The target was a DUF2914 domain-containing protein.

Its sequence: MSRALVPILVFATGLASPLGAQEKPVTVDIAVARSVVDRMPVDTASAFPADVGQVACWTAVTGAAGTTIQHVWIQGENEYPVSLNVGGSPWRTWSTKSIPPEWAGEWRVEVRDVAGTVLATARFTVGS

The starting minibinder: DELDLLDLSRLPESSQRLIRRNFRRAREAGASERLIRRLISILERALEGVDPDEPEKMEYYINKFESMVAEFVQEQRERAQ

Co-folded model of the target and the binder:
């Protein structure tokens, strides 16, 4: 007749999460426009005439200060990345793309972080 | 007013309005003298960057000024809630 009483030594080895360790989500407001004037998009649209010449992608990024993002201009399989430094939160930044009439068709801009994660997408057309 | 020490007329008019509006927002939210001096320092860098052919430096520091004010104001709203 044996009863083994083993006292359970509870050994509390907790890893306390550092204050502020949880990251706020990155958010991106995005607009496609004919131009950016005085840091604001002008003539925002999702469709542009074939003779538009140039299109702008304007973004306001929150939660990504001190990082780099890309505006990746995409038509079909062709990708045209533009790297942009994010110096604060919120941060307004934009890129432009010259689009001649022979490149008319469906486009999109993906906003990607350095890991390649897509943070936002805007679609537009040229020529319709 | 600490903005009176800066020649803002060298900036686009829309930037001048943005700066005055945001400086007022910071003061109304209780910005310390230390924060005010830092905001002025950022705007001095924007003014040093004025170049009509290469506006990127000026635009970077105006962007940084606006971000710093927006962040401060948001922090004060979170403390009040």
């Amino acid at each position: 007749m044996s009863r083994a009483l083993v006292p359970i030594l509870v050994f509390a080895t907790g890893l306390a999460s550092p204050l502020g360790a949880q990251e706020k989500p990155v958010t991106v407001d995005i607009a496609v426009a004919r131009s950016v004037v005085d840091r604001m998009p002008v003539d925002t649209a999702s469709a542009f005439p074939a003779d538009v010449g140039q299109v702008a992608c304007w973004t306001a990024v929150t939660g990504a200060a001190g990082t780099t993002i890309q505006h990746v201009w995409i038509q079909g399989e062709n990708e045209y990345p533009v790297s942009l430094n994010v110096g604060g939160s919120p941060w307004r930044t934009w890129s432009t793309k010259s689009i001649p009439p022979e490149w008319a068709g469906e486009w999109r801009v993906e906003v990607r972080d350095v890991a390649g994660t897509v943070l936002a997408t805007a679609r537009f057309t040229v020529g319709s | 007013d600490e903005l009176d020490l800066l020649d803002l007329s060298r900036l686009p008019e829309s930037s001048q309005r943005l700066i005055r509006r945001n400086f007022r927002r910071a003061r109304e939210a209780g910005a310390s003298e230390r924060l005010i001096r830092r905001l002025i320092s950022i705007l001095e860098r924007a003014l040093e960057g004025v170049d009509p052919d290469e506006p990127e430096k000026m635009e970077y520091y105006i962007n940084k000024f606006e971000s710093m004010v927006a962040e401060f104001v948001q922090e004060q709203r979170e403390r009040a809630q």

Each effect came from comparing predicted complexes, so structures and outcomes alike were computed, not measured.

The first step was p.Glu71Ala, in the binder's third helix, where the glutamate only grazed the target's Ser89. Bearing this swap, the binder was predicted to bind about as strongly as before. The alanine brushed target Ser89 and Pro90, while binder Ser67 traded its contact with target Gly88 for a hydrogen bond to the Ser89 backbone. The starting design remained the template, meaning the best design so far, on which each step was built.

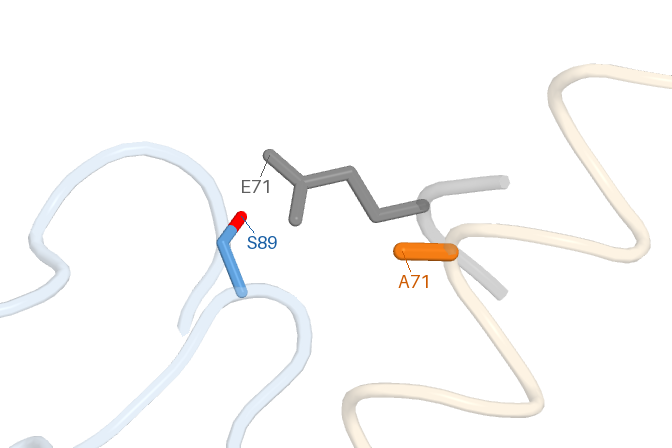
The p.Glu71Ala swap beside target Ser89, with the old side chain gray, the new one orange and the target blue. Dashes in these pictures mark polar contacts in a single prediction; the text goes by what most predictions agree on, which may be fewer bonds.

Next came p.Met58Val with p.Gln74Glu, at two third-helix positions that had no lasting contact with the target. Predicted binding improved, and this became the template. Neither new residue engaged the target, but binder Glu59 gained a salt bridge to target Arg39. The benefit was perhaps indirect, and could not be assigned to either swap alone.

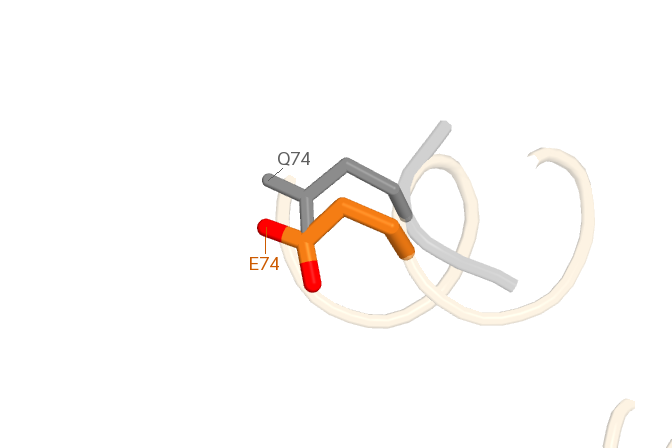
The p.Gln74Glu swap, with no target residue near enough to draw.

In the second helix, p.Glu44Asp shortened a side chain that had no regular partner on the target. Modelled engagement waned sharply, and the swap was dropped. The binder could no longer be placed reliably. The contacts did not explain this, though aspartate suits helices less well than glutamate and might have unsettled the fold.

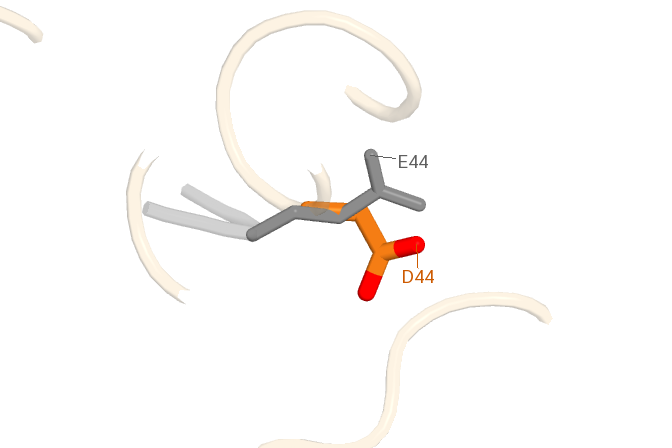
The p.Glu44Asp swap, with no target residue in drawing range.

Back in the third helix, p.Ala70Leu enlarged a residue resting against target Pro90. Per the model, binding moved neither clearly up nor down, so the template kept alanine. Leucine still lay on Pro90. Binder Tyr60 reached target Gly87 and binder Ser67 bonded to the backbone of target Ser89, but Ser67 left target Gly88 and binder Ile62 left target Arg39. Those gains and losses may have cancelled.

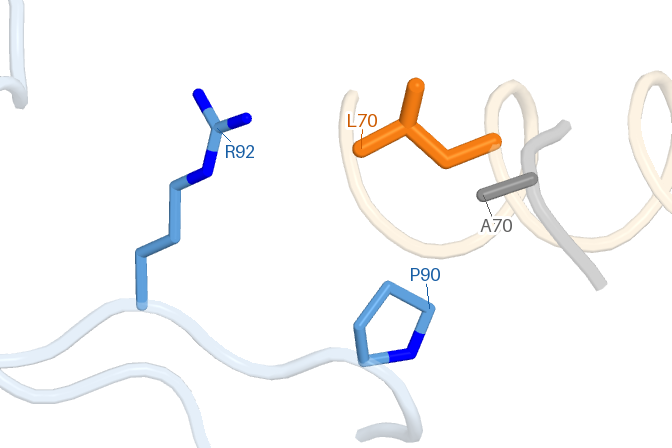
The p.Ala70Leu swap with target Pro90 and Arg92.

One turn away, p.Ser67Asp replaced a serine that sat against target Gly88 and hydrogen-bonded to the backbone of Pro90. With this swap, the binder was expected to bind far less strongly, and serine stayed. No dependable arrangement emerged. A hydroxyl can donate a hydrogen bond, whereas a carboxylate cannot, and the added charge probably fitted poorly so close to the target's loop.

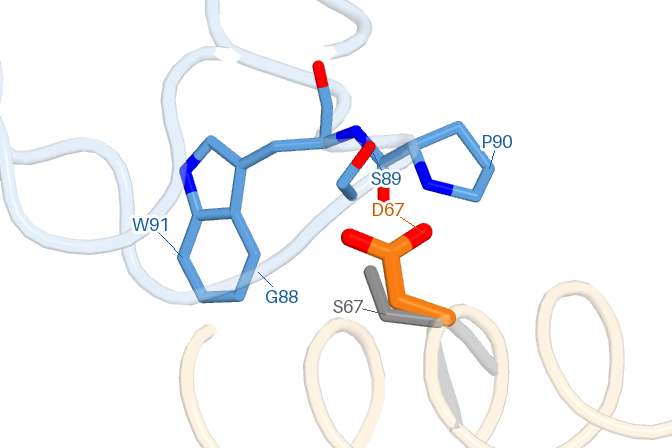
The p.Ser67Asp variant laid onto the earlier pose, with target Gly88, Ser89, Pro90 and Trp91.

Next door, p.Glu66Lys reversed the charge of a residue that formed salt bridges with target Arg39 and Arg92. Computed binding worsened greatly, and the template was unchanged. The variant's position on the target was uncertain. Presumably lysine turned attraction to those arginines into repulsion.

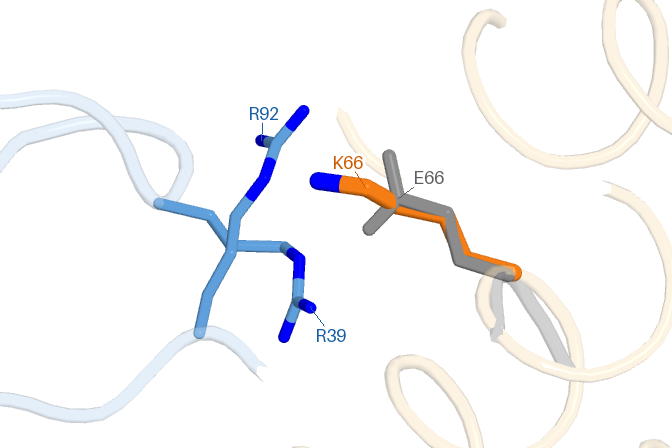
The p.Glu66Lys variant overlaid on the earlier pose, with target Arg39 and Arg92.

The following step combined p.Tyr60Ile and p.Glu66Tyr in the third helix. The original tyrosine leaned on target Trp91, and the glutamate paired with those same arginines. Predicted engagement fell steeply, and neither swap was kept. There was no trustworthy complex to inspect. Losing the aromatic contact, the salt bridges or both could have been responsible.

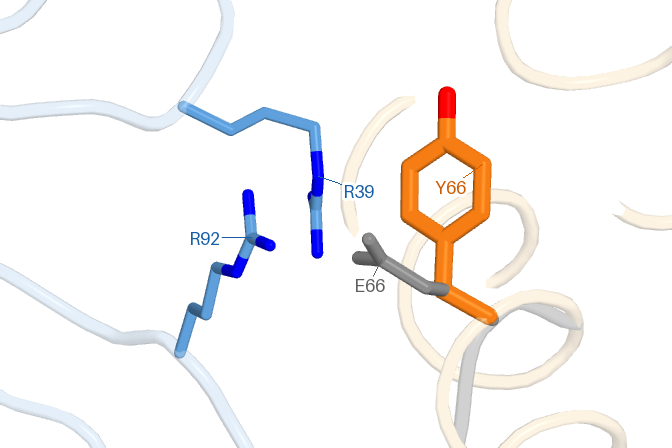
The p.Glu66Tyr swap on the earlier pose, with target Arg39 and Arg92.

Then p.Glu59Arg changed the third-helix glutamate that lay against target Arg39 and Trp94 and formed a salt bridge with the former. Relative to the template, modelled binding moved far downward, so the swap was discarded. The new contacts were uncertain, but a long, positive side chain would plausibly have repelled Arg39.

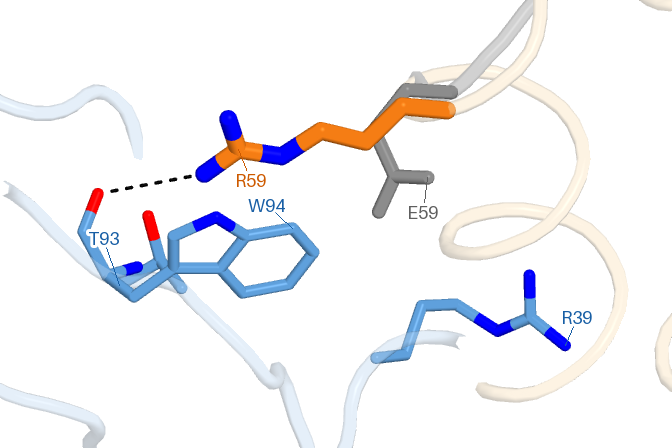
The p.Glu59Arg swap with target Arg39, Thr93 and Trp94.

A turn further along, p.Ile62Met replaced another residue nestled against target Arg39. Carrying methionine, the binder was predicted to bind less strongly, and isoleucine stayed. The methionine made no consistent contact with the target. The stiffer, branched isoleucine may have offered a better resting surface for the hydrocarbon part of the arginine.

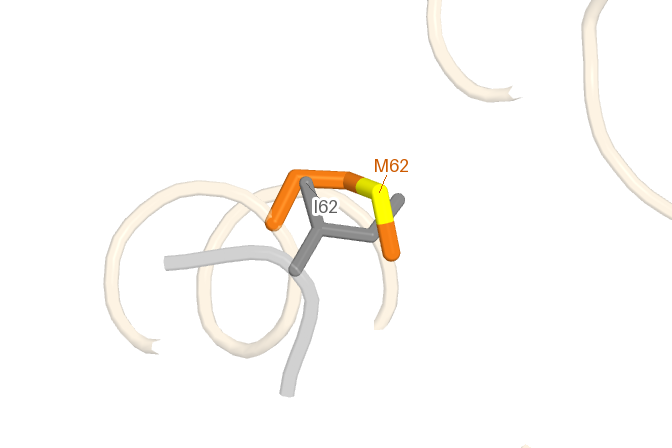
The p.Ile62Met swap, with the old binder laid onto the new pose and no target residue close enough to show.

With p.Tyr60Asp, the binder's tyrosine against target Trp91 was changed on its own. Predicted binding worsened severely, and the template held. The variant had no well-defined placement. Both designs lacking this tyrosine had fared badly, which suggested that its broad ring suited the tryptophan, although the isoleucine design had carried a second swap.

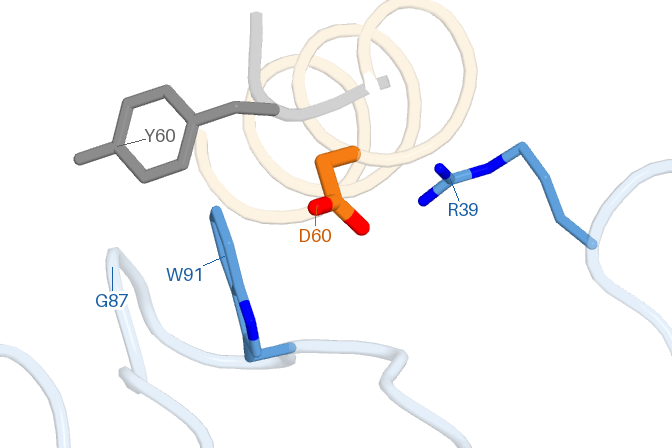
The p.Tyr60Asp variant set on the earlier pose, with target Arg39, Gly87 and Trp91.

Toward the end of the third helix, p.Glu75Arg reversed a charge that had no stable partner on the target. Computed engagement persisted essentially unchanged, and the swap was not adopted. Arginine found no partner either, so charge seemed to matter little here.

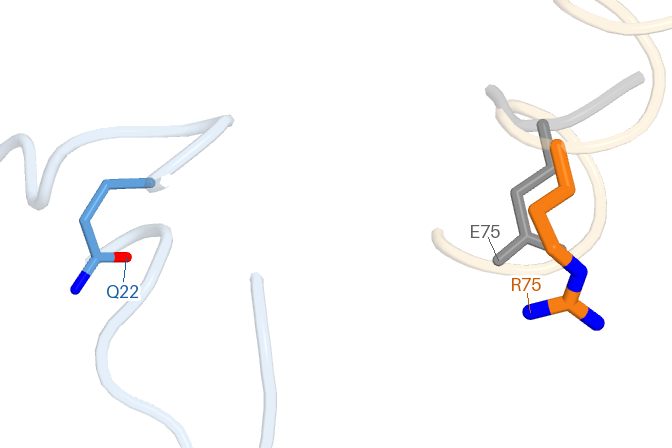
The p.Glu75Arg swap with target Gln22.

The next step, p.Glu59Asp, shortened the binder's acid that touched target Trp94 and paired with Arg39. Per the model, binding moved far upward, and this became the template. Aspartate still rested on both residues, yet the salt bridge was gone. Binder Pro12 now met target Asp38, and binder Glu71 hydrogen-bonded to the backbone of target Ser89, while binder Asn63 stopped packing against Arg39. A shorter side chain may have let the binder settle better, without the repulsion suspected for arginine.

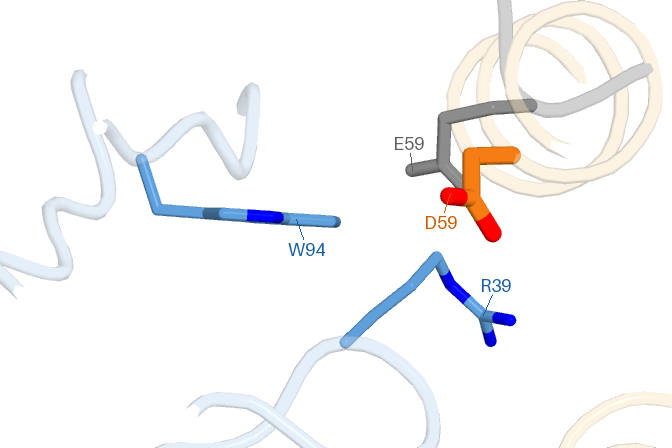
The p.Glu59Asp swap with target Arg39 and Trp94.

Over in the first helix, p.Leu18Phe replaced a leucine that just skimmed target Arg39 and Arg92. Bearing phenylalanine, the binder was predicted to bind more strongly, and the swap joined the template. The ring also met those arginines only lightly. Binder Glu66 gained contact with target Pro90, and binder Glu71 lost its bond to target Ser89. The extra bulk might have adjusted how the helices sat, but the contacts gave no clear explanation.

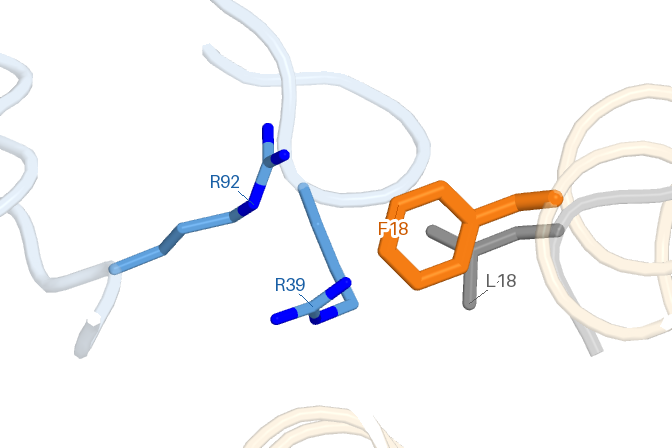
The p.Leu18Phe swap with target Arg39 and Arg92.

In the third helix, p.Ile62Glu came together with p.Glu66Tyr. The isoleucine lay against target Arg39, while the glutamate by now touched target Pro90 and formed a salt bridge with Arg92. Modelled binding worsened drastically, and both swaps were dropped. No reliable complex appeared. Every design without Glu66 had suffered, consistent with a need for its charge, but losing the isoleucine could also have contributed.

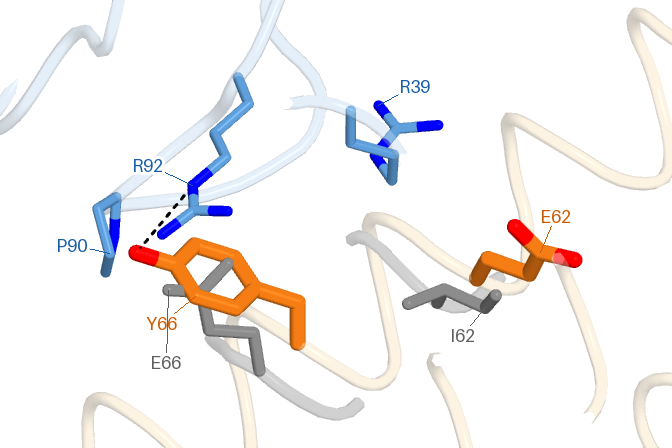
The p.Ile62Glu and p.Glu66Tyr swaps with target Arg39, Pro90 and Arg92.

In the same helix, p.Asn63Tyr replaced an asparagine that hydrogen-bonded to target Arg39 and the backbone of Arg92, while fitting against Trp91 and Arg92. Predicted engagement waned dramatically, so asparagine stayed. The variant could not be positioned with confidence. Tyrosine was probably too large for the site and unable to reproduce the amide's hydrogen bonds.

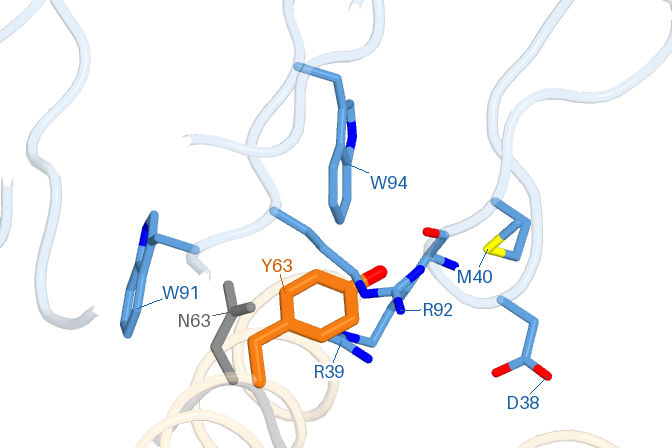
The p.Asn63Tyr variant on the earlier pose, with target residues including Arg39, Trp91 and Arg92.

Another step paired p.Asn63Leu, at that same hydrogen-bonding position, with p.Glu71Leu, where the glutamate lightly brushed target Ser89. Against the template, computed binding moved far downward, and neither swap was kept. The binder's placement was again uncertain. Leucine is close to asparagine in size but has no polar group, so lost hydrogen bonds could explain both results at position 63, though the second swap's share remained unknown.

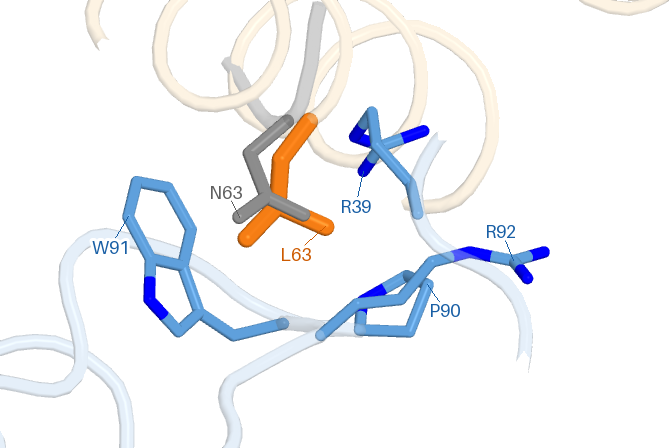
The p.Asn63Leu swap on the earlier pose, with target Arg39, Pro90, Trp91 and Arg92.

The best design overall carried p.Leu18Phe, p.Met58Val, p.Glu59Asp and p.Gln74Glu, and was predicted to bind far better than the starting design, through a confidently modelled interface.

Its sequence: DELDLLDLSRLPESSQRFIRRNFRRAREAGASERLIRRLISILERALEGVDPDEPEKVDYYINKFESMVAEFVEEQRERAQ

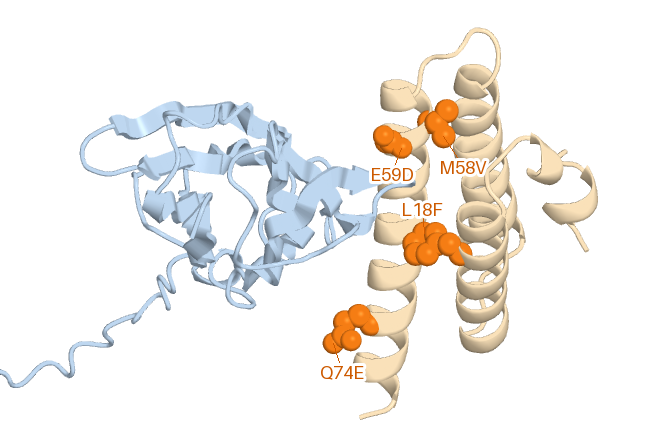
The whole final complex, with the target pale blue, the binder pale orange and side chains that differ from the start as orange spheres.

So what did this target want? The predictions favored a binder whose third helix carried most of the interface. They preferred a short acid at 59 against target Arg39 and Trp94, an aromatic ring at 60 against Trp91, and a branched hydrophobic residue at 62 beside Arg39. They also favored a compact amide at 63 for hydrogen bonding, glutamate at 66 for target Arg92, and a small hydroxyl at 67 against the target's Gly88 to Pro90 loop. At the edge, phenylalanine did better than leucine at binder position 18.

Around that core, binder Pro12, Ser14 and Ser15 met target Asp38, binder Lys64 met target Gly87 and Trp91, and binder Glu78 paired with target Lys24, though none of these was varied. Binder positions 70, 71 and 75 tolerated the single swaps tried. The predictions argued against positive charge at 59 or 66, aspartate at 44, 60 or 67, methionine at 62, and giving up the amide at 63.